A proline sits in a loop of the target, biotin--[biotin carboxyl-carrier protein] ligase from Acuticoccus, with alanines beside it and charged residues around the wider site. A 93-residue helical minibinder lies across this surface. All structures here are models, and every effect on binding is a prediction drawn from them.

Target sequence: MMGADPQSAPIVHLGDVGSTNDEAMARLRATASPLWVIADRQVAGRGRRGRPWVSEPGNLYASFAFSPTWSETAFGLLPLAAAVALADAVDSLGVSARVKWPNDVLVNGLKVSGILIESEWVGTVRRVVVGFGVNVTHHPTAAPSAHLAEFQPNIDVAMMQGALLPAFANVLEALGRPDGVASVRQRWLDRAAGIGQPIDVRLEAETRSGVFEGLDADGHLILRHADDTSERIAAGDVFLRAAS

Starting binder: GLLEKLEELREDLLERLDEIAALTDDEDDLEDVEMYIEDVEEIYEEFKFIIEGMGDESDEEAAADFLFVMVKWANDLMKEIEEFLEEVKEALQ

Structure prediction before any mutation:
Amino acid sequence: MMGADPQSAPIVHLGDVGSTNDEAMARLRATASPLWVIADRQVAGRGRRGRPWVSEPGNLYASFAFSPTWSETAFGLLPLAAAVALADAVDSLGVSARVKWPNDVLVNGLKVSGILIESEWVGTVRRVVVGFGVNVTHHPTAAPSAHLAEFQPNIDVAMMQGALLPAFANVLEALGRPDGVASVRQRWLDRAAGIGQPIDVRLEAETRSGVFEGLDADGHLILRHADDTSERIAAGDVFLRAAS
Amino acid sequence: GLLEKLEELREDLLERLDEIAALTDDEDDLEDVEMYIEDVEEIYEEFKFIIEGMGDESDEEAAADFLFVMVKWANDLMKEIEEFLEEVKEALQ
């Protein structure tokens, strides 16, 4: 299989960084070798005057950088793949996780993670960083969220890291197979919150409502309207009415 | 119902923020109060939109699930605001 193995790739542990994505991308640019960057703390710009906005220790801040040779379709599924991997990892720690389209991971309807994928082209080579921010011991309050230790008090960052790396390796291997797009899409659907239920999807200029039917072949959300027409949505914020 | 509860949660949060604003003349503290107010109002509008979209015939399970999310968020935010209040009080000593 072409591509990196996240389970066996080197891990660079750092204390304080601006962003694990930036640190991982910089190192990938320098060495062309896949790697994890994991940090104790991230400084994510200024949130308040007089107090910096800081991602405090006790959560997992991890980024995987690599240069896949996948098709555009397989690359397009990467956000869904990352969410599946994280949900599987959380589930393996005894906390029941669902995914909200496209790549939010939820416990009891509350967000426990952020996933950010960044990429750049250099000639014919695509450099990709998949960043995970996982709420393990604390969570932000600017949006409805939770952290894993609220549900299983013994979960710590080392346990979360130990679950994530093999789960991500598993899903990347699956995505790289000939049937990988279909199989990863189905794995996402198996974990999805809100399938078959009324949802709202906030687009840039408006909000659409309907029943969440599933995903099309490209991972776009299929929304059935009250008049029985269906719409495919490529990007938006989903608002669920039920936790499961 | 859900809208009444949301209004109650919003009012409780804003009342505590007004208490902080009344205690301090520190410009950084007042900027933080405004940031919290913006967070409250943004989430209030999102929750209100969702509630209004449910209509009168929402099933009881969906309503209970959404109530849990609203109350959890408001309680978490209130705890953070109360910690801020204690920091302001200590700075005045």

Each variant makes its replacements in the binder, working from the best design so far.

## Variant 1

Do E46V and E87D help, hurt or leave predicted binding alone? They hurt badly, leaving no reliable pose. Binder Glu46 had paired with target Arg202 and touched Phe239, while Glu87 had paired with target Arg51. Valine has no charge and aspartate less reach, so either salt bridge could be the costly loss.

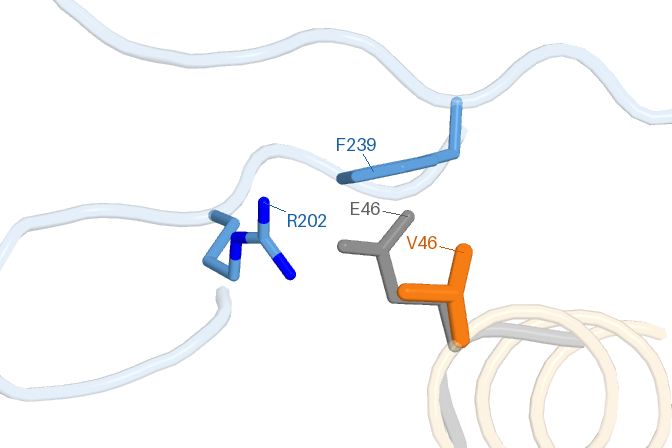
E46V on the earlier pose near Arg202 and Phe239, with the old side chain gray, the new one orange and target residues blue. Only one of the repeated predictions is pictured each time, with dashes for its possible hydrogen bonds; a bond that most other predictions lack is treated as absent in the text.

## Variant 2

Are Y36R and W73F positive, negative or null for predicted affinity? Strongly negative, with no dependable placement. Binder Tyr36 had hydrogen-bonded to target Arg48, which arginine may repel. Binder Trp73 had rested on target Pro144 and bonded to the Thr141 backbone, and phenylalanine lacks the ring NH for that bond.

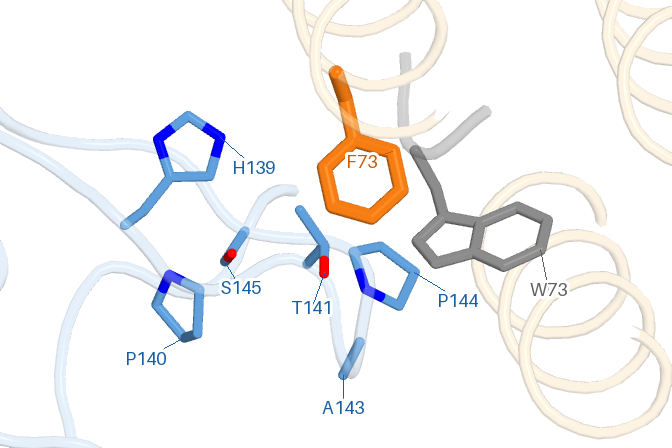
W73F beside target Thr141, Ala143 and Pro144.

## Variant 3

Do I43W and F49K improve predicted binding? No, they make it far worse, and docking becomes uncertain. Binder Ile43 had only grazed the target's Ala142 to Pro144 stretch, where tryptophan may be too bulky. Lysine also removes the ring that binder Phe49 laid against target Asp200 and Thr207.

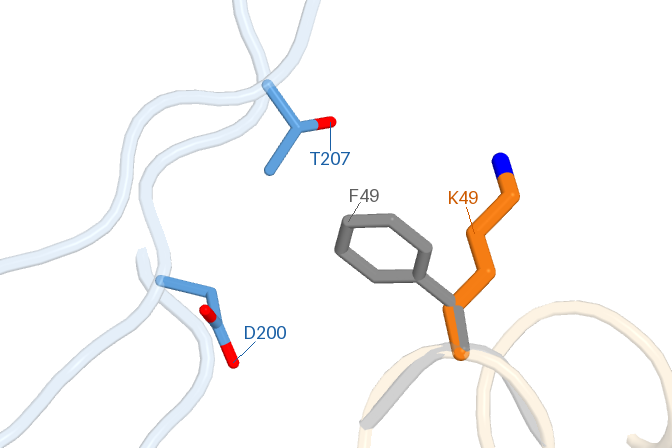
F49K on the earlier pose near target Asp200 and Thr207.

## Variant 4

With E31Q and F68Y, is the binder expected to hold on less or more avidly? More avidly, so both are kept. Binder Tyr68 leans on target Leu110 as phenylalanine did, and Gln31 gives up a faint contact with target Arg49. Binder Trp73 now also reaches target Ala143, but neither replacement clearly explains the gain.

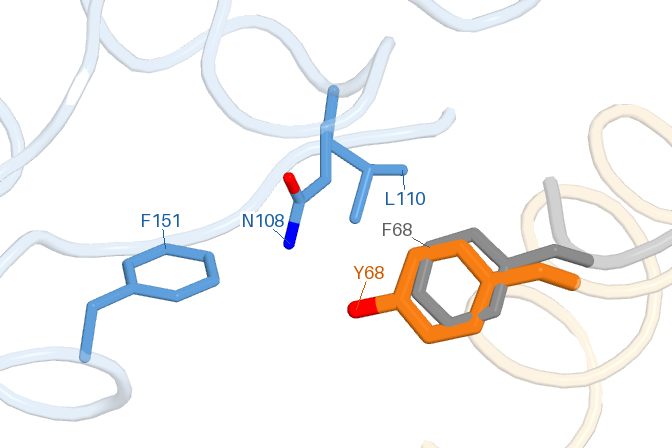
F68Y beside target Asn108, Leu110 and Phe151.

## Variant 5

Is predicted binding impaired by G53K and D65F? Not at all; it is enhanced, and both carry forward. Binder Asp65 touched only target Ala243, whereas phenylalanine spreads over Gly109, Arg241, Ala242 and Ala243, plausibly burying more surface. Binder position 53 trades a backbone hydrogen bond with target Arg241 for a bond to Ser209, and may share the credit. Elsewhere, binder Ile43 settles onto target Pro144, and binder Phe49 leaves target Asp200.

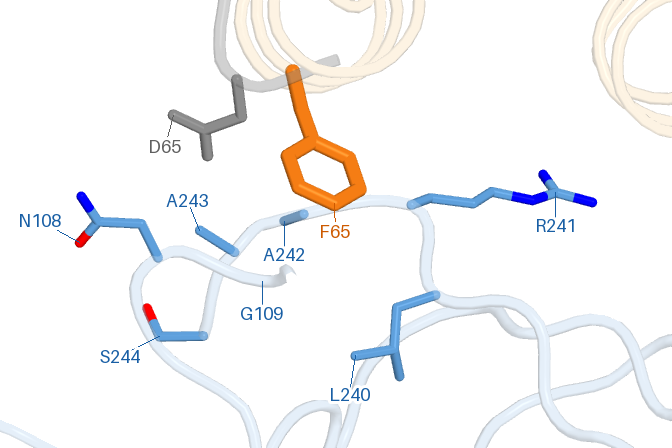
D65F beside target Gly109 and Arg241 to Ala243.

## Variant 6

What is the predicted consequence of I43K and V69R? Greatly reduced binding, with no trustworthy pose. Binder Ile43 had lain against target Ala143 and Pro144, and binder Val69 against target Leu110 and Pro144. Long, charged side chains probably suit this nonpolar patch poorly.

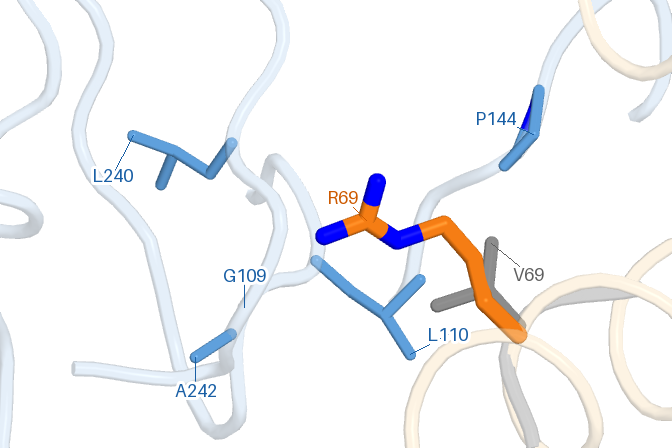
V69R on the earlier pose near target Leu110 and Pro144.

## Variant 7

Do E46L and A62W help, hurt or make no difference in the model? They hurt severely, and the binder finds no settled position. Leucine cannot keep binder Glu46's salt bridge to target Arg202. Tryptophan adds bulk where binder Ala62 merely brushed target Arg241, so crowding is also possible.

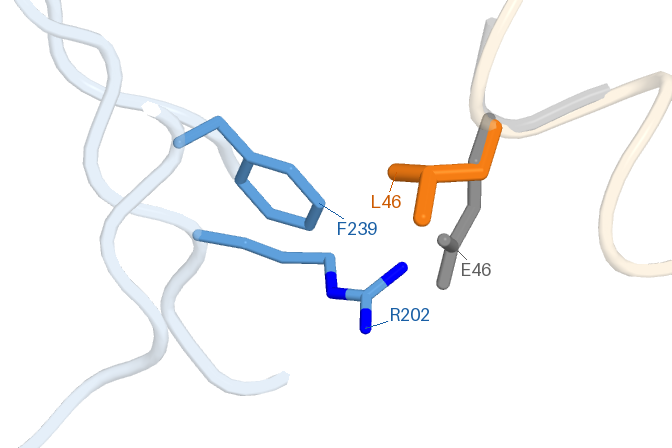
E46L on the earlier pose near target Arg202 and Phe239.

## Variant 8

Would you rate D76Y and E80H as positive, negative or null for computed affinity? Very negative, with no credible complex. Binder Asp76 had hydrogen-bonded to target His139, and binder Glu80 to target Thr141. Tyrosine removes a like charge near target Glu150, but the rings may fit these polar contacts poorly.

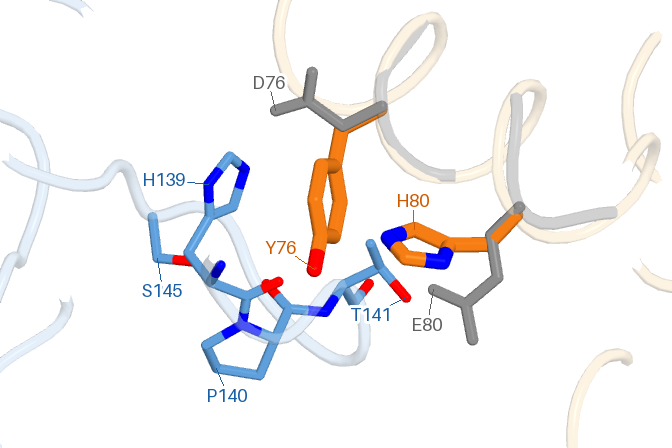
D76Y and E80H on the earlier pose near target His139 and Thr141.

## Variant 9

Do E57K and F65W improve modelled binding? No, they are roughly neutral and are not kept. Binder Trp65 covers the same target residues as phenylalanine and adds a hydrogen bond to the target's Asn108 backbone. Binder Lys57 loses a marginal contact with target Arg241, while binder Phe49 regains target Asp200. Position 65 seems to accept either ring.

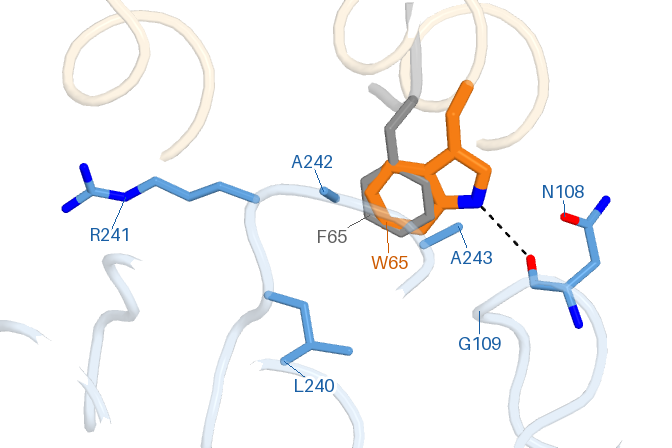
F65W beside target Asn108, Gly109 and Arg241 to Ala243.

## Variant 10

Should E57Y and K72R make the binder less or more avid? Far less avid, by prediction. Binder Arg72 retains lysine's contact with target Leu110 and salt bridge to Glu150, but loses the hydrogen bond to the Ser145 backbone. Binder Ile43 and Val69 slip off target Pro144 and Leu110, respectively. Binder Tyr57 makes no lasting contact, suggesting that lysine's shape at 72 matters as well as its charge.

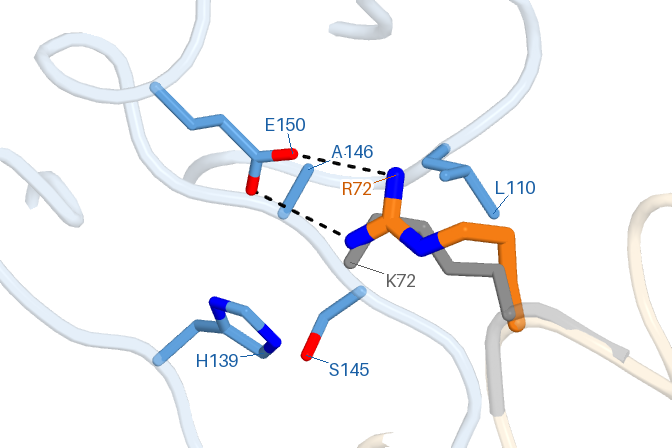
K72R beside target Leu110, Ser145 and Glu150.

## Variant 11

Is modelled binding impaired by F65D and K72Y? Yes, heavily, and no pose is convincing. Binder position 65 loses its broad ring contact, and tyrosine cannot replace binder Lys72's salt bridge to target Glu150. The starting design docked with Asp65, which casts more suspicion on K72Y.

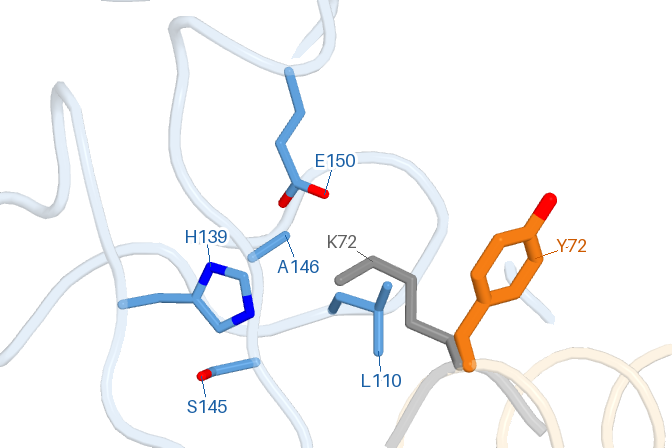
K72Y on the earlier pose near target Leu110, Ser145 and Glu150.

## Variant 12

How does predicted binding respond to I43Q and F65E? It is reduced, and the binder shifts. Binder Gln43 keeps target Pro144 but leaves Ala143, while binder Glu65 makes no stable contact where the ring had lain. New contacts from binder Met35, Tyr36 and Asp39 to target Arg48 and Arg49 apparently fail to compensate.

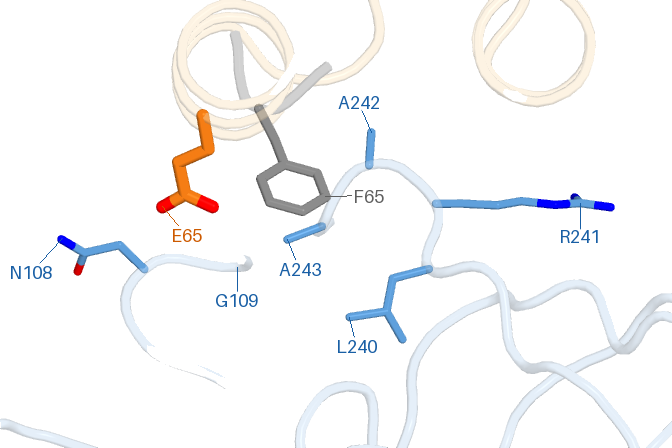
F65E near target Gly109 and Arg241 to Ala243.

## Variant 13

Are Y68F and D76W predicted to help, hurt or be neutral? They hurt greatly, leaving the placement unresolved. Phenylalanine at binder position 68 met target Leu110 in the starting design. The likelier cause is therefore tryptophan, which puts a large ring where binder Asp76 bonded to target His139.

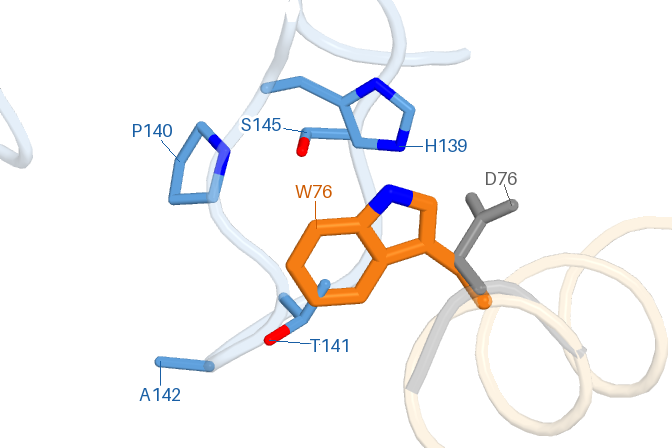
D76W on the earlier pose near target His139 and Thr141.

## Variant 14

Are F65W and W73M positive, negative or null for expected affinity? Sharply negative, without a reliable pose. Binder Trp65 was tolerated in variant 9, which points toward W73M. Methionine offers neither binder Trp73's flat face against target Ala143 and Pro144 nor its hydrogen bond to the Thr141 backbone.

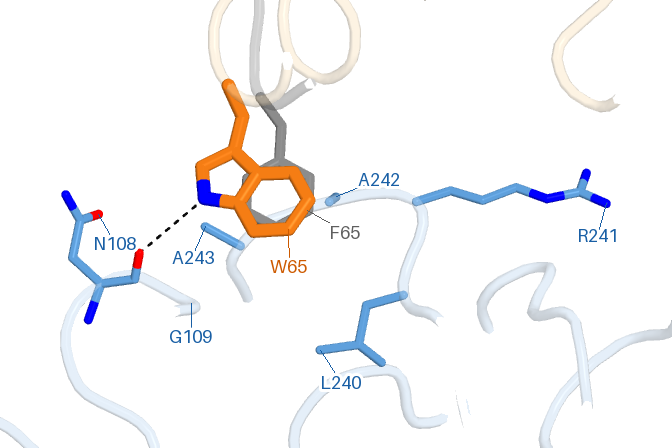
F65W near target Gly109 and Arg241 to Ala243.

## Variant 15

Do F49Y and L77H improve computed binding? No, they make it much worse. Binder Tyr49 still touches target Thr207, and binder His77 keeps leucine's contact with target Thr141 while adding hydrogen bonds to it. These contacts do not explain the drop, though burying polar groups can cost more than new bonds repay.

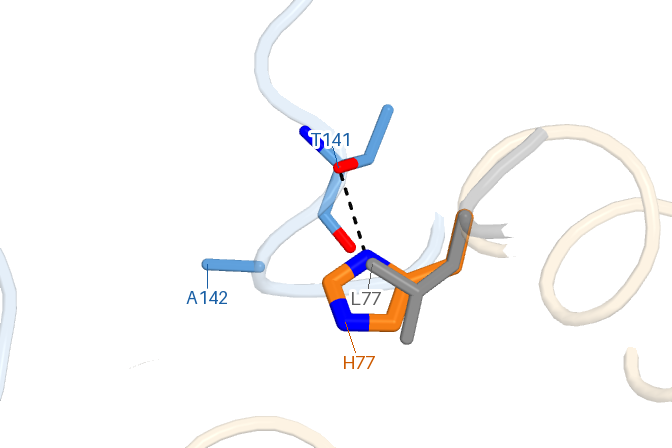
L77H beside target Thr141 and Ala142.

## Variant 16

Is a binder with E42D and E46Y predicted to bind less or more avidly? Less avidly, and in a shifted pose. Binder position 42 switches its salt bridge from target Arg51 to Arg49. Binder Tyr46 abandons target Arg202 and Phe239 for Pro79, Trp101, Pro102 and the Gly76 backbone. Binder Trp73 loses target Thr141 and Ala143, and binder Ile43 loses target Pro144, suggesting that Glu46 helps hold the binder in register.

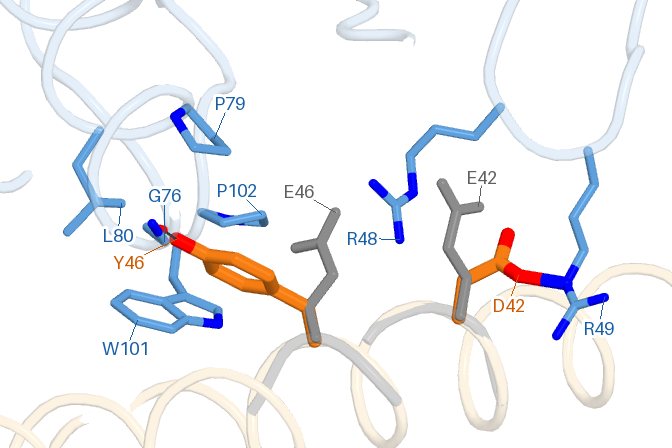
E46Y and E42D, with the old binder laid onto the new pose, near target Arg49, Pro79, Trp101 and Pro102.

## Variant 17

Is predicted binding impaired by D12E and I43Q? No, it is enhanced, and both are kept. Binder position 12 has no steady target contact before or after, and binder Gln43 meets target Ala143 and Pro144 as isoleucine did. The contacts leave the gain unexplained, but glutamine's acceptance here implicates F65E in the decline of variant 12.

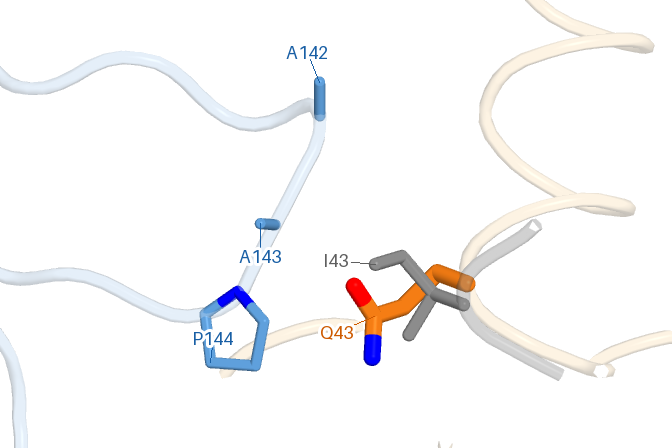
I43Q beside target Ala142, Ala143 and Pro144.

## What the target wants

Variant 17 is the best design overall, carrying D12E, E31Q, I43Q, G53K, D65F and F68Y. Its predicted binding is far better than the starting design's, and its interface is modelled with confidence.

Final binder: GLLEKLEELREELLERLDEIAALTDDEDDLQDVEMYIEDVEEQYEEFKFIIEKMGDESDEEAAAFFLYVMVKWANDLMKEIEEFLEEVKEALQ

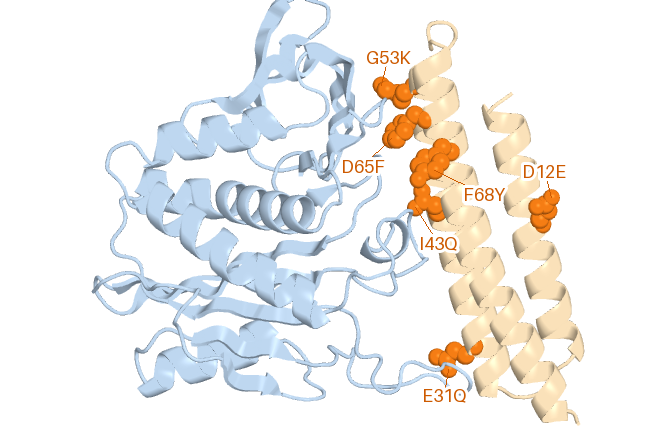
The final complex, with the target pale blue, the binder pale orange and side chains that differ from the start as orange spheres.

The predictions favor covering the target's Pro144 loop with binder Trp73, Phe47, Val69 and an uncharged, medium-sized residue such as Gln43. Tryptophan suits position 73 because it offers both a flat face and a hydrogen bond to the target's Thr141 backbone. They also favor an aromatic ring at binder position 65, over target Gly109 and Arg241 to Ala243, and another at 68, against target Leu110.

Around these, the favored polar contacts join binder Glu46 to target Arg202, binder Lys72 to target Ser145 and Glu150, binder Asp76 to target His139, and binder Glu80 to target Thr141. Nonpolar binder residues Phe49, Ile50 and Leu77 rest on target Thr207, Phe239 and Thr141, respectively.

Because replacements came in pairs, individual blame remains an inference. Still, the predictions argue against positive charges beside target Pro144 and, on the binder, against acids at 65, bulky rings at 76, and replacing Glu46, Lys72 or Trp73. Extra hydrogen bonds alone do not ensure better predicted binding.